# Mutating a helical minibinder against secondary thiamine-phosphate synthase

The target, a secondary thiamine-phosphate synthase enzyme from Verrucomicrobiota, or possibly one domain of it: MRVPFNFQWGESAGRVEQSLTGIKAKIAERKVVDGRTVFVVEGIPQKQLQRALFYFRNDMLNEIELHFGDGTWDTPKYELFFDEVRRNVDSKYGIGRLLTRTRGREGEILQTLVGYQWMQGGIALRLYLFTAERDSNAKRILSLHYKEA

The starting minibinder, 94 residues long: QLRKMYDALMDLLEKFEELKEEVIRLFRNGDDDDDDDFDRKIERLIEEILEIMSQIEELKDRLRRKRRRDRRDHRDRRDRRDRRRERRRDDDIF

Backbone model:
Amino acid sequence: MRVPFNFQWGESAGRVEQSLTGIKAKIAERKVVDGRTVFVVEGIPQKQLQRALFYFRNDMLNEIELHFGDGTWDTPKYELFFDEVRRNVDSKYGIGRLLTRTRGREGEILQTLVGYQWMQGGIALRLYLFTAERDSNAKRILSLHYKEA
Amino acid sequence: QLRKMYDALMDLLEKFEELKEEVIRLFRNGDDDDDDDFDRKIERLIEEILEIMSQIEELKDRLRRKRRRDRRDHRDRRDRRDRRRERRRDDDIF
Repeated sequence: MRVPFNFQWGESAGRVEQSLTGIKAKIAERKVVDGRTVFVVEGIPQKQLQRALFYFRNDMLNEIELHFGDGTWDTPKYELFFDEVRRNVDSKYGIGRLLTRTRGREGEILQTLVGYQWMQGGIALRLYLFTAERDSNAKRILSLHYKEA
Repeated sequence: QLRKMYDALMDLLEKFEELKEEVIRLFRNGDDDDDDDFDRKIERLIEEILEIMSQIEELKDRLRRKRRRDRRDHRDRRDRRDRRRERRRDDDIF
């Protein structure tokens, strides 16, 4: 299992920024979350990738979070894509460990969260699908997290 | 201290539930005036939920390692004590 896009753990934020500029991606936002610098990155040429978040502690890259999806997808399409990613990762690295499978309902609002984890080569790989729906209004996030383990 | 780690895990699980309830409140209140603002709020909440899940999993892993280490250290301490007692008996033979 490898860090995506040929990055390596421990790269400085400056070096990562140079690499992103080289592939014509943009840092759309820079923020700090729990003592980590975060680059919110758009424009990476990867199919179905909406954005990527790069996390740095003490100026050292230690996590990349990928958000996949399409504004035209409904919930079944997100679920199909989630299952395809999970099966591909399962075939490469073994059956993933179920982290969570929760469903919450309050009135007309349905909220679901499913998550799996694989561990290999100093990487914790986590795959999540979160949905929240109320009649015609829905939010869906499919994310894949590479975290230094 | 296993108790402190267990208490921390319970606090994280409570925070996880609070974040899920906040998503529900955001949908119930319906922020239709500004779709970008609603999207940013909901995405931020989801990011917090996923981070809490990661912290929960890390803490669970630490608890399992701590329990294994404590059982091993307890066994090793007992074995070392038994060897010391045998050595003293051999010395007392003189």

The site lay almost entirely on the target's β-strands. It mixed nonpolar and aromatic residues, such as L99, I109, L113, Y128, F130 and I141, with charged ones, such as R51, R97, R126, R134 and K139.

None of these binders was made or assayed, so every structure and binding effect here is a prediction. Each candidate was compared with its parent, the best design up to that point. All mutations were in the binder, which at the outset had no reliable placement on the target.

## 1. D61G

D61G, in helix 2, left predicted affinity essentially unchanged. Glycine removed a negative charge and generally loosens a helix, but neither version could be placed reliably, so there were no contacts to compare. We kept the starting design.

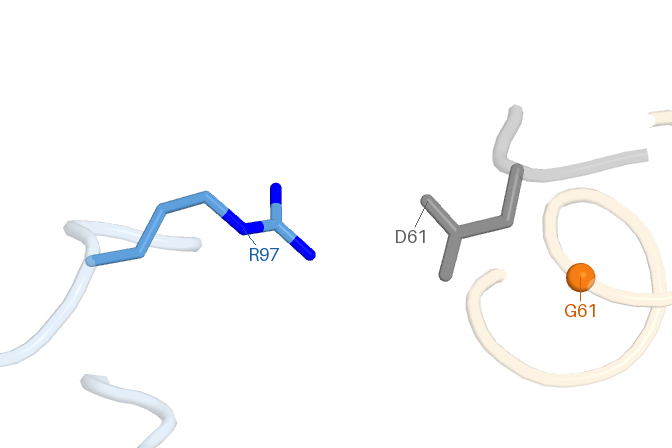
D61G near the target's R97, with the old side chain in gray, the new one in orange and target residues in blue. In every panel, a dashed line is a polar contact in that particular model; the discussion ignores those that don't recur across predictions.

## 2. I46M

I46M, also in helix 2, gave a far better predicted binder. The design now had a defined position, with M46 nestled against the target's F130, T131, A132, K139 and I141. Methionine is longer and more flexible than isoleucine, which probably let it fit this largely nonpolar patch. This candidate became the parent.

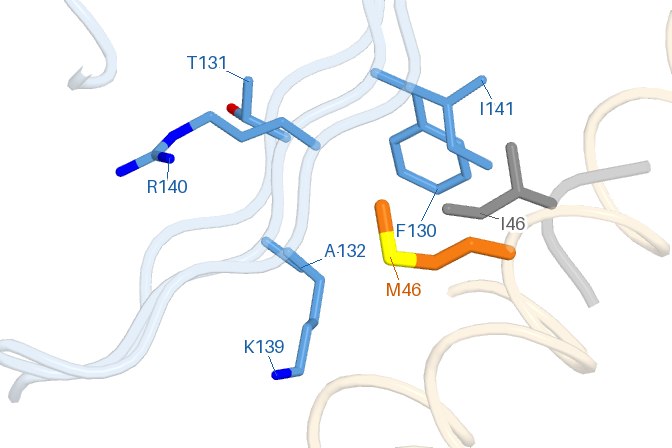
I46M with the target's F130, T131, A132, K139, R140 and I141.

## 3. E47D and M53L

Together, E47D and M53L were expected to make little difference to affinity. In helix 2, the shorter D47 lost glutamate's salt bridge to the target's R51 and only grazed H67 and I141. L53 kept methionine's contact with the target's Y128 and traded T100 for L113. Elsewhere, binder R28 gained a backbone hydrogen bond to target R134. Gains and losses may have cancelled, and neither mutation was kept.

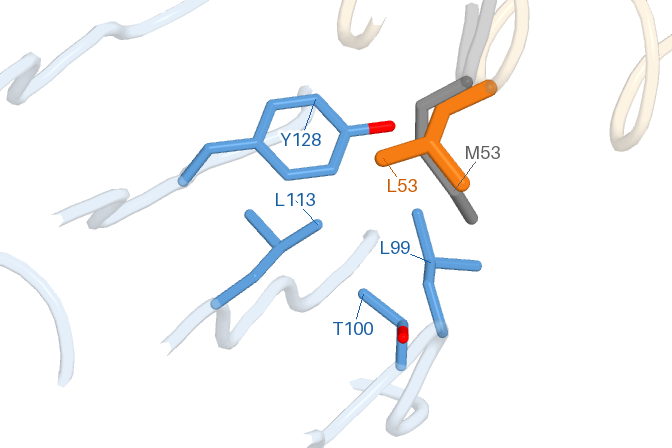
M53L with the target's L99, T100, L113 and Y128.

## 4. I24L and E43D

The candidate with I24L and E43D was a much poorer predicted binder. In the parent, I24 of helix 1 rested on the target's E106 and I109, while E43 of helix 2 only brushed K139. After these chemically conservative swaps, the binder could no longer be placed reliably. Position 24 was the likelier cause, given its firmer contacts, but the pair did not isolate it. Both were dropped.

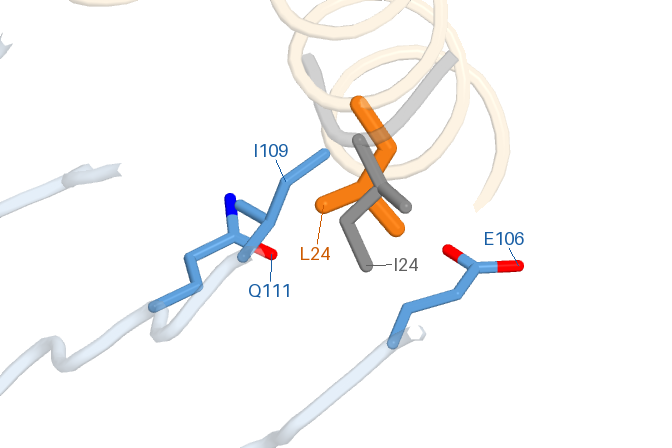
I24L with the target's E106, I109 and Q111.

## 5. S54N and E57F

S54N and E57F, both in helix 2, were expected to enhance affinity. Serine had hardly reached the target, whereas N54 lay against Y128 and hydrogen-bonded to it and to H145. F57 gave up glutamate's salt bridge to the target's R97, kept L99, and added T100 and Y128.

Nearby, binder E58 switched its salt bridge from K147 to R126, while binder K20 and M53 lost packing against Q111 and Y128, respectively. An amide and an aromatic ring plausibly suited the polar and flat parts of the target's tyrosine, though their shares could not be separated. Both were carried forward.

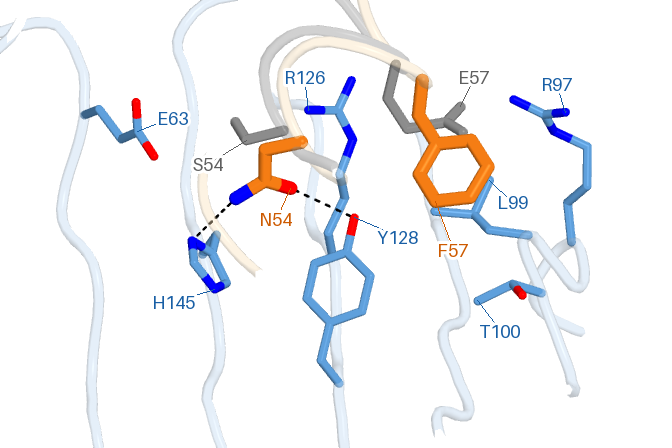
S54N and E57F with the target's R97, L99, T100, R126, Y128 and H145.

## 6. D39E, D61M and R64I

Combining D39E, D61M and R64I in helix 2 was expected to reduce affinity. E39 kept the salt bridge to the target's K139 but lost the packing there. M61 forfeited salt bridges to R97 and R126, and I64 removed a positive charge near R97; both merely skimmed that arginine. The target's Y128 also lost binder F57 and regained M53. No single change could be blamed, and the parent stayed.

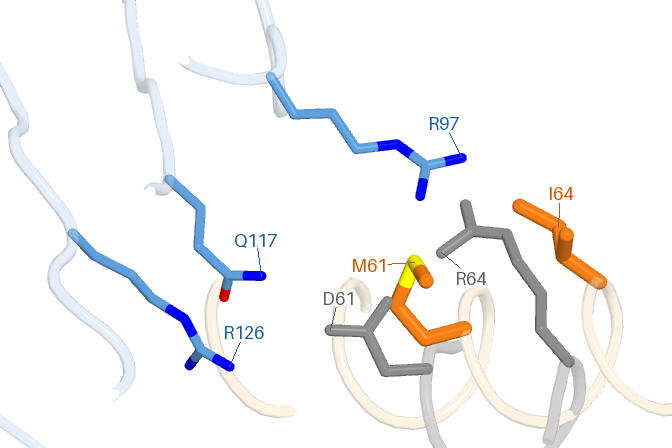
D61M and R64I with the target's R97, Q117 and R126.

## 7. E47L

With E47L, predicted affinity held about level. Leucine preserved this helix 2 position's contact with the target's I141 but could not form the salt bridge to R51. Either that bridge was worth little or nonpolar contact made up for it. We retained glutamate.

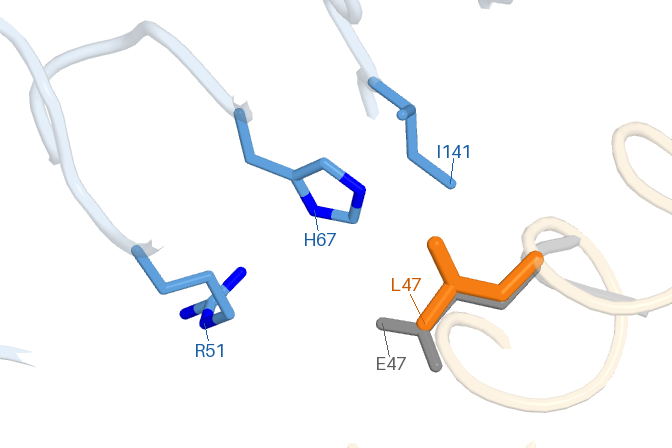
E47L with the target's R51, H67 and I141.

## 8. M53L

On its own, M53L produced a better predicted binder. Methionine had touched the target's T100 and L113; leucine kept L113 and exchanged T100 for Y128. Binder E58 also moved its salt bridge from R126 back to K147.

Leucine's compact, branched shape may have fitted better beside Y128. In candidate 3, any benefit might have been masked by E47D, or might have required N54 and F57, which were then absent. L53 joined the parent.

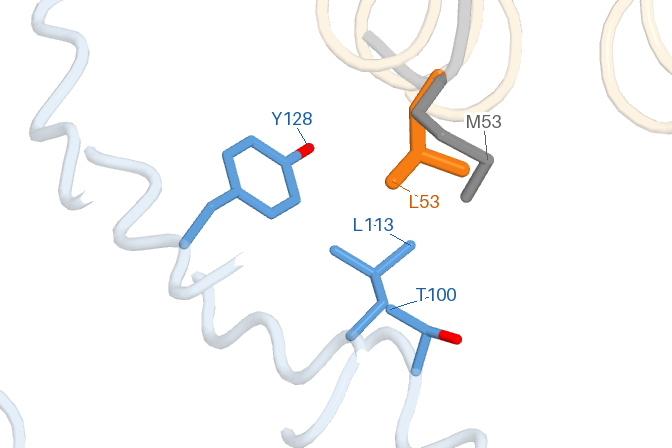
M53L with the target's T100, L113 and Y128.

## 9. V23I and D61K

V23I with D61K was neither a better nor a poorer predicted binder. In helix 1, I23 touched the target's Q111 just as valine had. K61 reversed a charge and lost the salt bridges to R97 and R126 and a hydrogen bond to Q117, while binder E58 swung from K147 to R126.

That swing may have compensated. Either way, the result cautioned against blaming candidate 6 on the loss of D61 alone. Neither mutation was adopted.

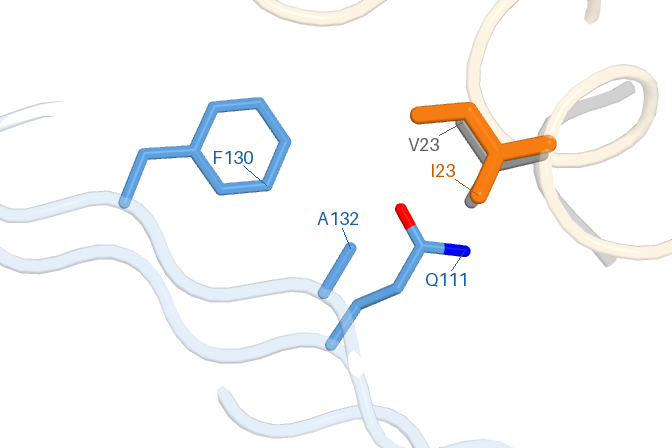
V23I with the target's Q111, F130 and A132.

## 10. M46T

M46T was expected to reduce affinity sharply. Methionine had spanned the target's patch around F130, A132 and I141, and with threonine the model lost any dependable binding position. Like the original isoleucine, threonine branches at the β-carbon and has less reach, suggesting that this spot needed a long, flexible side chain. M46 stayed.

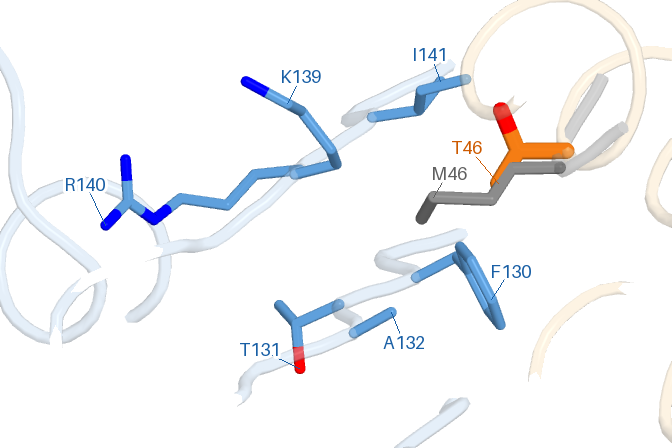
M46T with the target's F130, T131, A132, K139, R140 and I141.

## 11. I24V, F27Y and R81Y

I24V, F27Y and R81Y together made a better predicted binder. In helix 1, V24 still met the target's E106 and I109. Y27 preserved phenylalanine's contacts with I109, A132, E133 and R134, including the backbone hydrogen bond to R134. It also reached N137 and hydrogen-bonded to the backbone of A132 and N137.

Position 81, in helix 2, had no lasting target contact in either form. The new hydroxyl was the most plausible source of the gain, although it was not isolated. All three were carried forward.

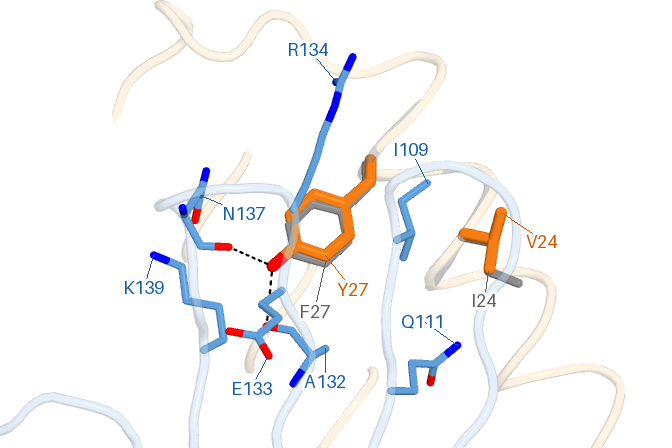
I24V and F27Y with the target's I109, Q111, A132, E133, R134 and N137.

## 12. K20Q

K20Q had no appreciable effect on predicted affinity. This helix 1 position kept its backbone hydrogen bond to the target's Q111, and glutamine added some packing there. A bond through the backbone can survive a side-chain swap, which may explain the tolerance. The parent was unchanged.

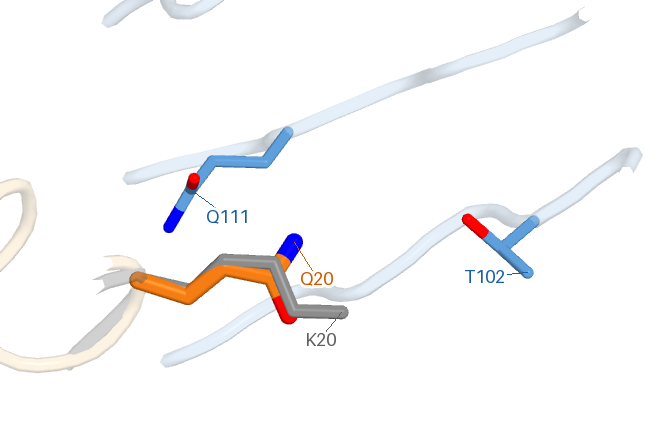
K20Q with the target's T102 and Q111.

## 13. D33L and I49T

The pairing of D33L and I49T was expected to enhance affinity. Loop position 33 stayed clear of the target, and T49 in helix 2 leaned on F130 as isoleucine had. Elsewhere, binder F57 gained contact with the target's Y128 and D61 a salt bridge to R126, while D39 lost packing against K139. The mutated residues' own contacts did not explain the improvement. Both mutations entered the parent.

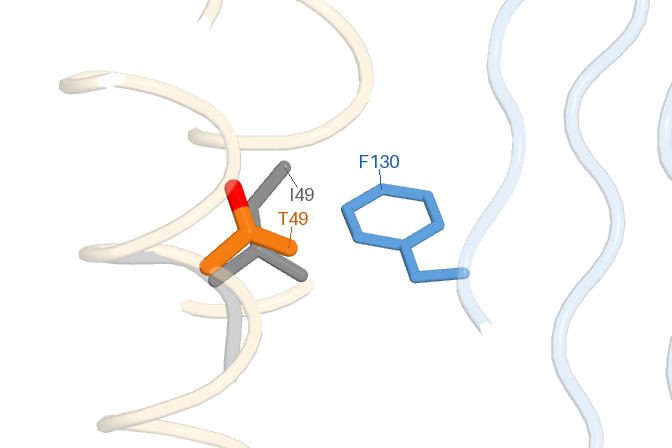
I49T with the target's F130.

## 14. Y27Q

Y27Q yielded a poorer predicted binder. Glutamine still touched the target's I109 and A132, kept the backbone bond to R134, and hydrogen-bonded to the backbone of E133. However, it lost the ring's packing against E133, R134 and N137, along with the bonds to A132 and N137.

Among other shifts, binder N54 lost a hydrogen bond to R126 and F57 lost T100. A flexible amide apparently could not replace a broad ring, so we kept tyrosine.

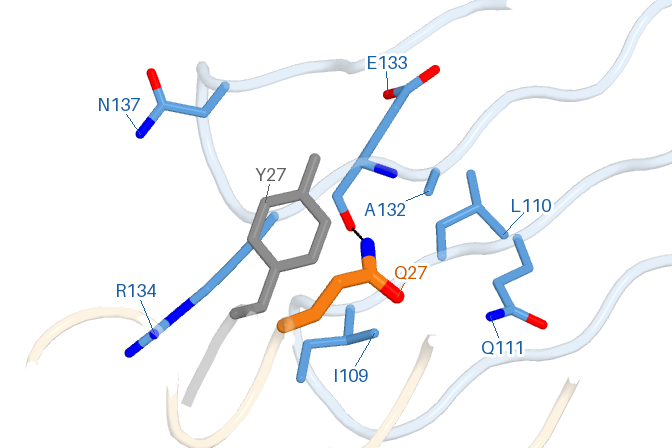
Y27Q with the target's I109, A132, E133, R134 and N137.

## 15. I42N

Predicted affinity fell steeply with I42N. Isoleucine in helix 2 had lain against the target's K139, which asparagine scarcely reached. The whole binder shifted: F16 left the target's L113, V23 left Q111, and K20 lost its backbone bond to Q111, although new contacts formed with E106, L113 and R126.

Lysine has a long hydrocarbon stem, and covering it with a nonpolar residue probably helped seat the binder. I42 was retained.

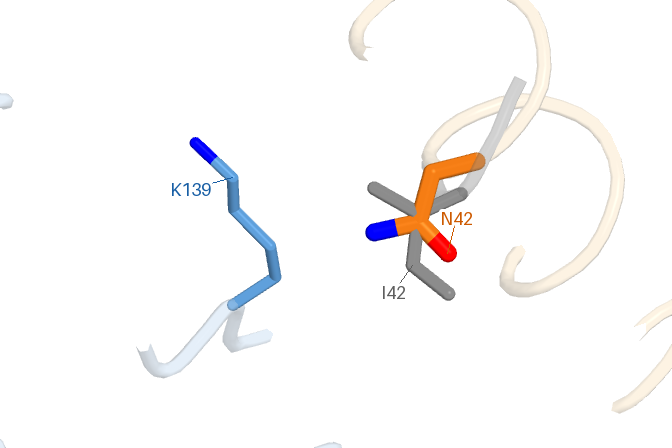
I42N with the target's K139.

## 16. Y27F, D31N and F38L

Y27F, D31N and F38L were jointly expected to reduce affinity. F27 kept the ring contacts but lost the hydrogen bonds to the target's A132 and N137. Neutral N31, also in helix 1, lost the salt bridge to R134, and L38 in helix 2 no longer reached K139.

Binder D39 regained packing against K139, while V23 lost Q111. Each mutation removed an interaction, so the cost could not be assigned to one, and none was kept.

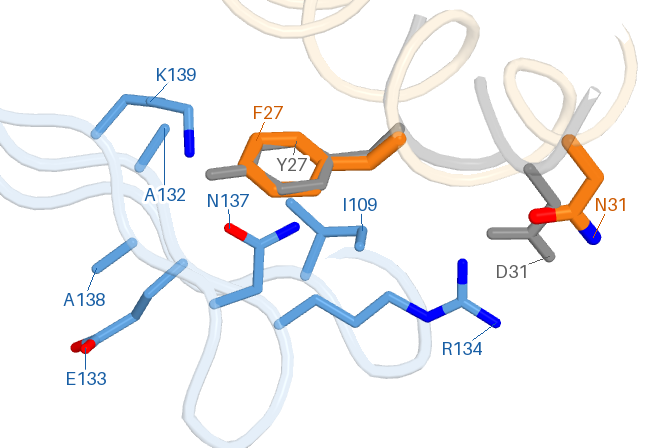
Y27F and D31N with the target's I109, A132, E133, R134, N137 and K139.

## 17. R44E

R44E was about as good a predicted binder as its parent. Neither residue at this helix 2 position held a contact with the target, which probably explained why reversing the charge mattered so little. Binder D39 picked up packing against the target's K139, to no evident benefit. Arginine stayed.

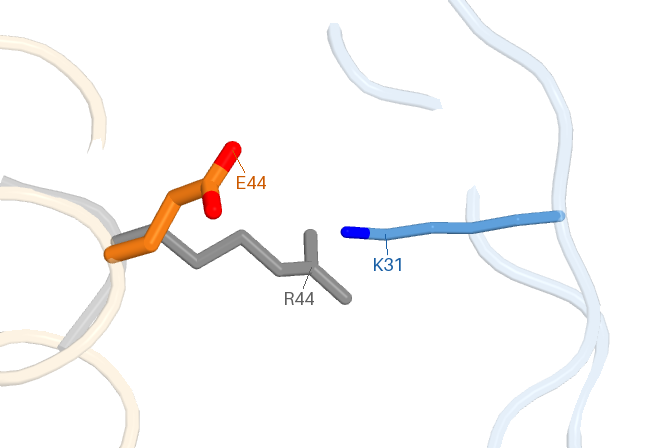
R44E with the target's K31.

## 18. E43D and R77I

E43D and R77I, both in helix 2, were expected to leave affinity much the same. The shorter D43 lost the salt bridge to the target's R51 and only brushed K139, while position 77 remained out of contact. Binder M46 lost I141, and E47 lost H67.

This tolerance of E43D pointed further toward I24L as the problem in candidate 4, although the parents differed. Neither mutation was kept.

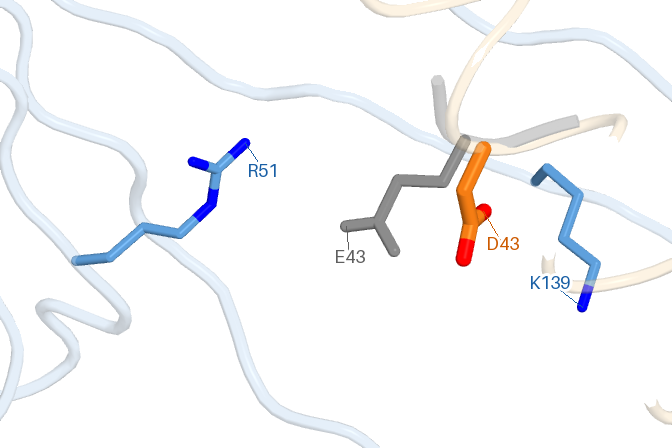
E43D with the target's R51 and K139.

## What the target asked of a binder

The best design was candidate 13: QLRKMYDALMDLLEKFEELKEEVVRLYRNGDDLDDDDFDRKIERLMEETLEILNQIFELKDRLRRKRRRDRRDHRDRRDRYDRRRERRRDDDIF

It carried I24V, F27Y, D33L, I46M, I49T, M53L, S54N, E57F and R81Y. It was a far better predicted binder than the starting design, with a confidently modelled interface.

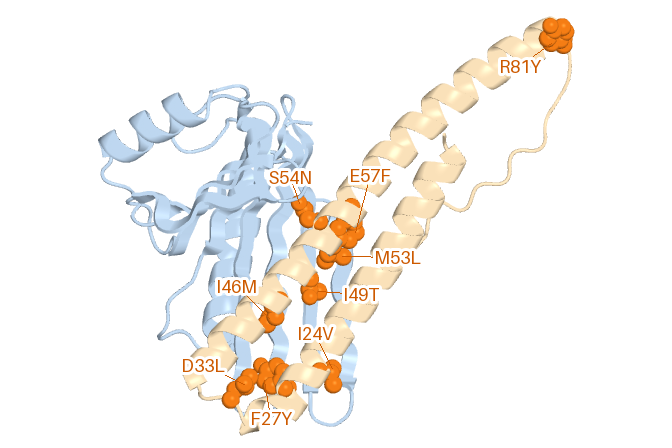
The final complex, with the target in pale blue, the binder in pale orange and side chains that differ from the start as orange spheres.

The predictions favored a nonpolar center on helix 2. Binder position 46 needed methionine's reach toward the target's F130, A132 and I141, and position 42 favored nonpolar isoleucine against K139. Further along, binder L50, L53, N54 and F57 surrounded the target's Y128. Leucine was preferred to methionine at 53, and an amide at 54 with an aromatic ring at 57 helped as a pair.

On helix 1, the predictions favored tyrosine at 27, with its ring against the target's I109 and R134 and its hydroxyl apparently bonding to backbone. At 24, β-branched valine or isoleucine suited the target's E106 and I109, while leucine was suspect.

Acidic binder residues faced the target's basic rim, but the salt bridges from 43, 47 and 61 could each be lost in some candidate with little predicted cost. The substitutions to avoid were shorter β-branched residues at 46, a small polar residue at 42, and loss of the aromatic ring at 27.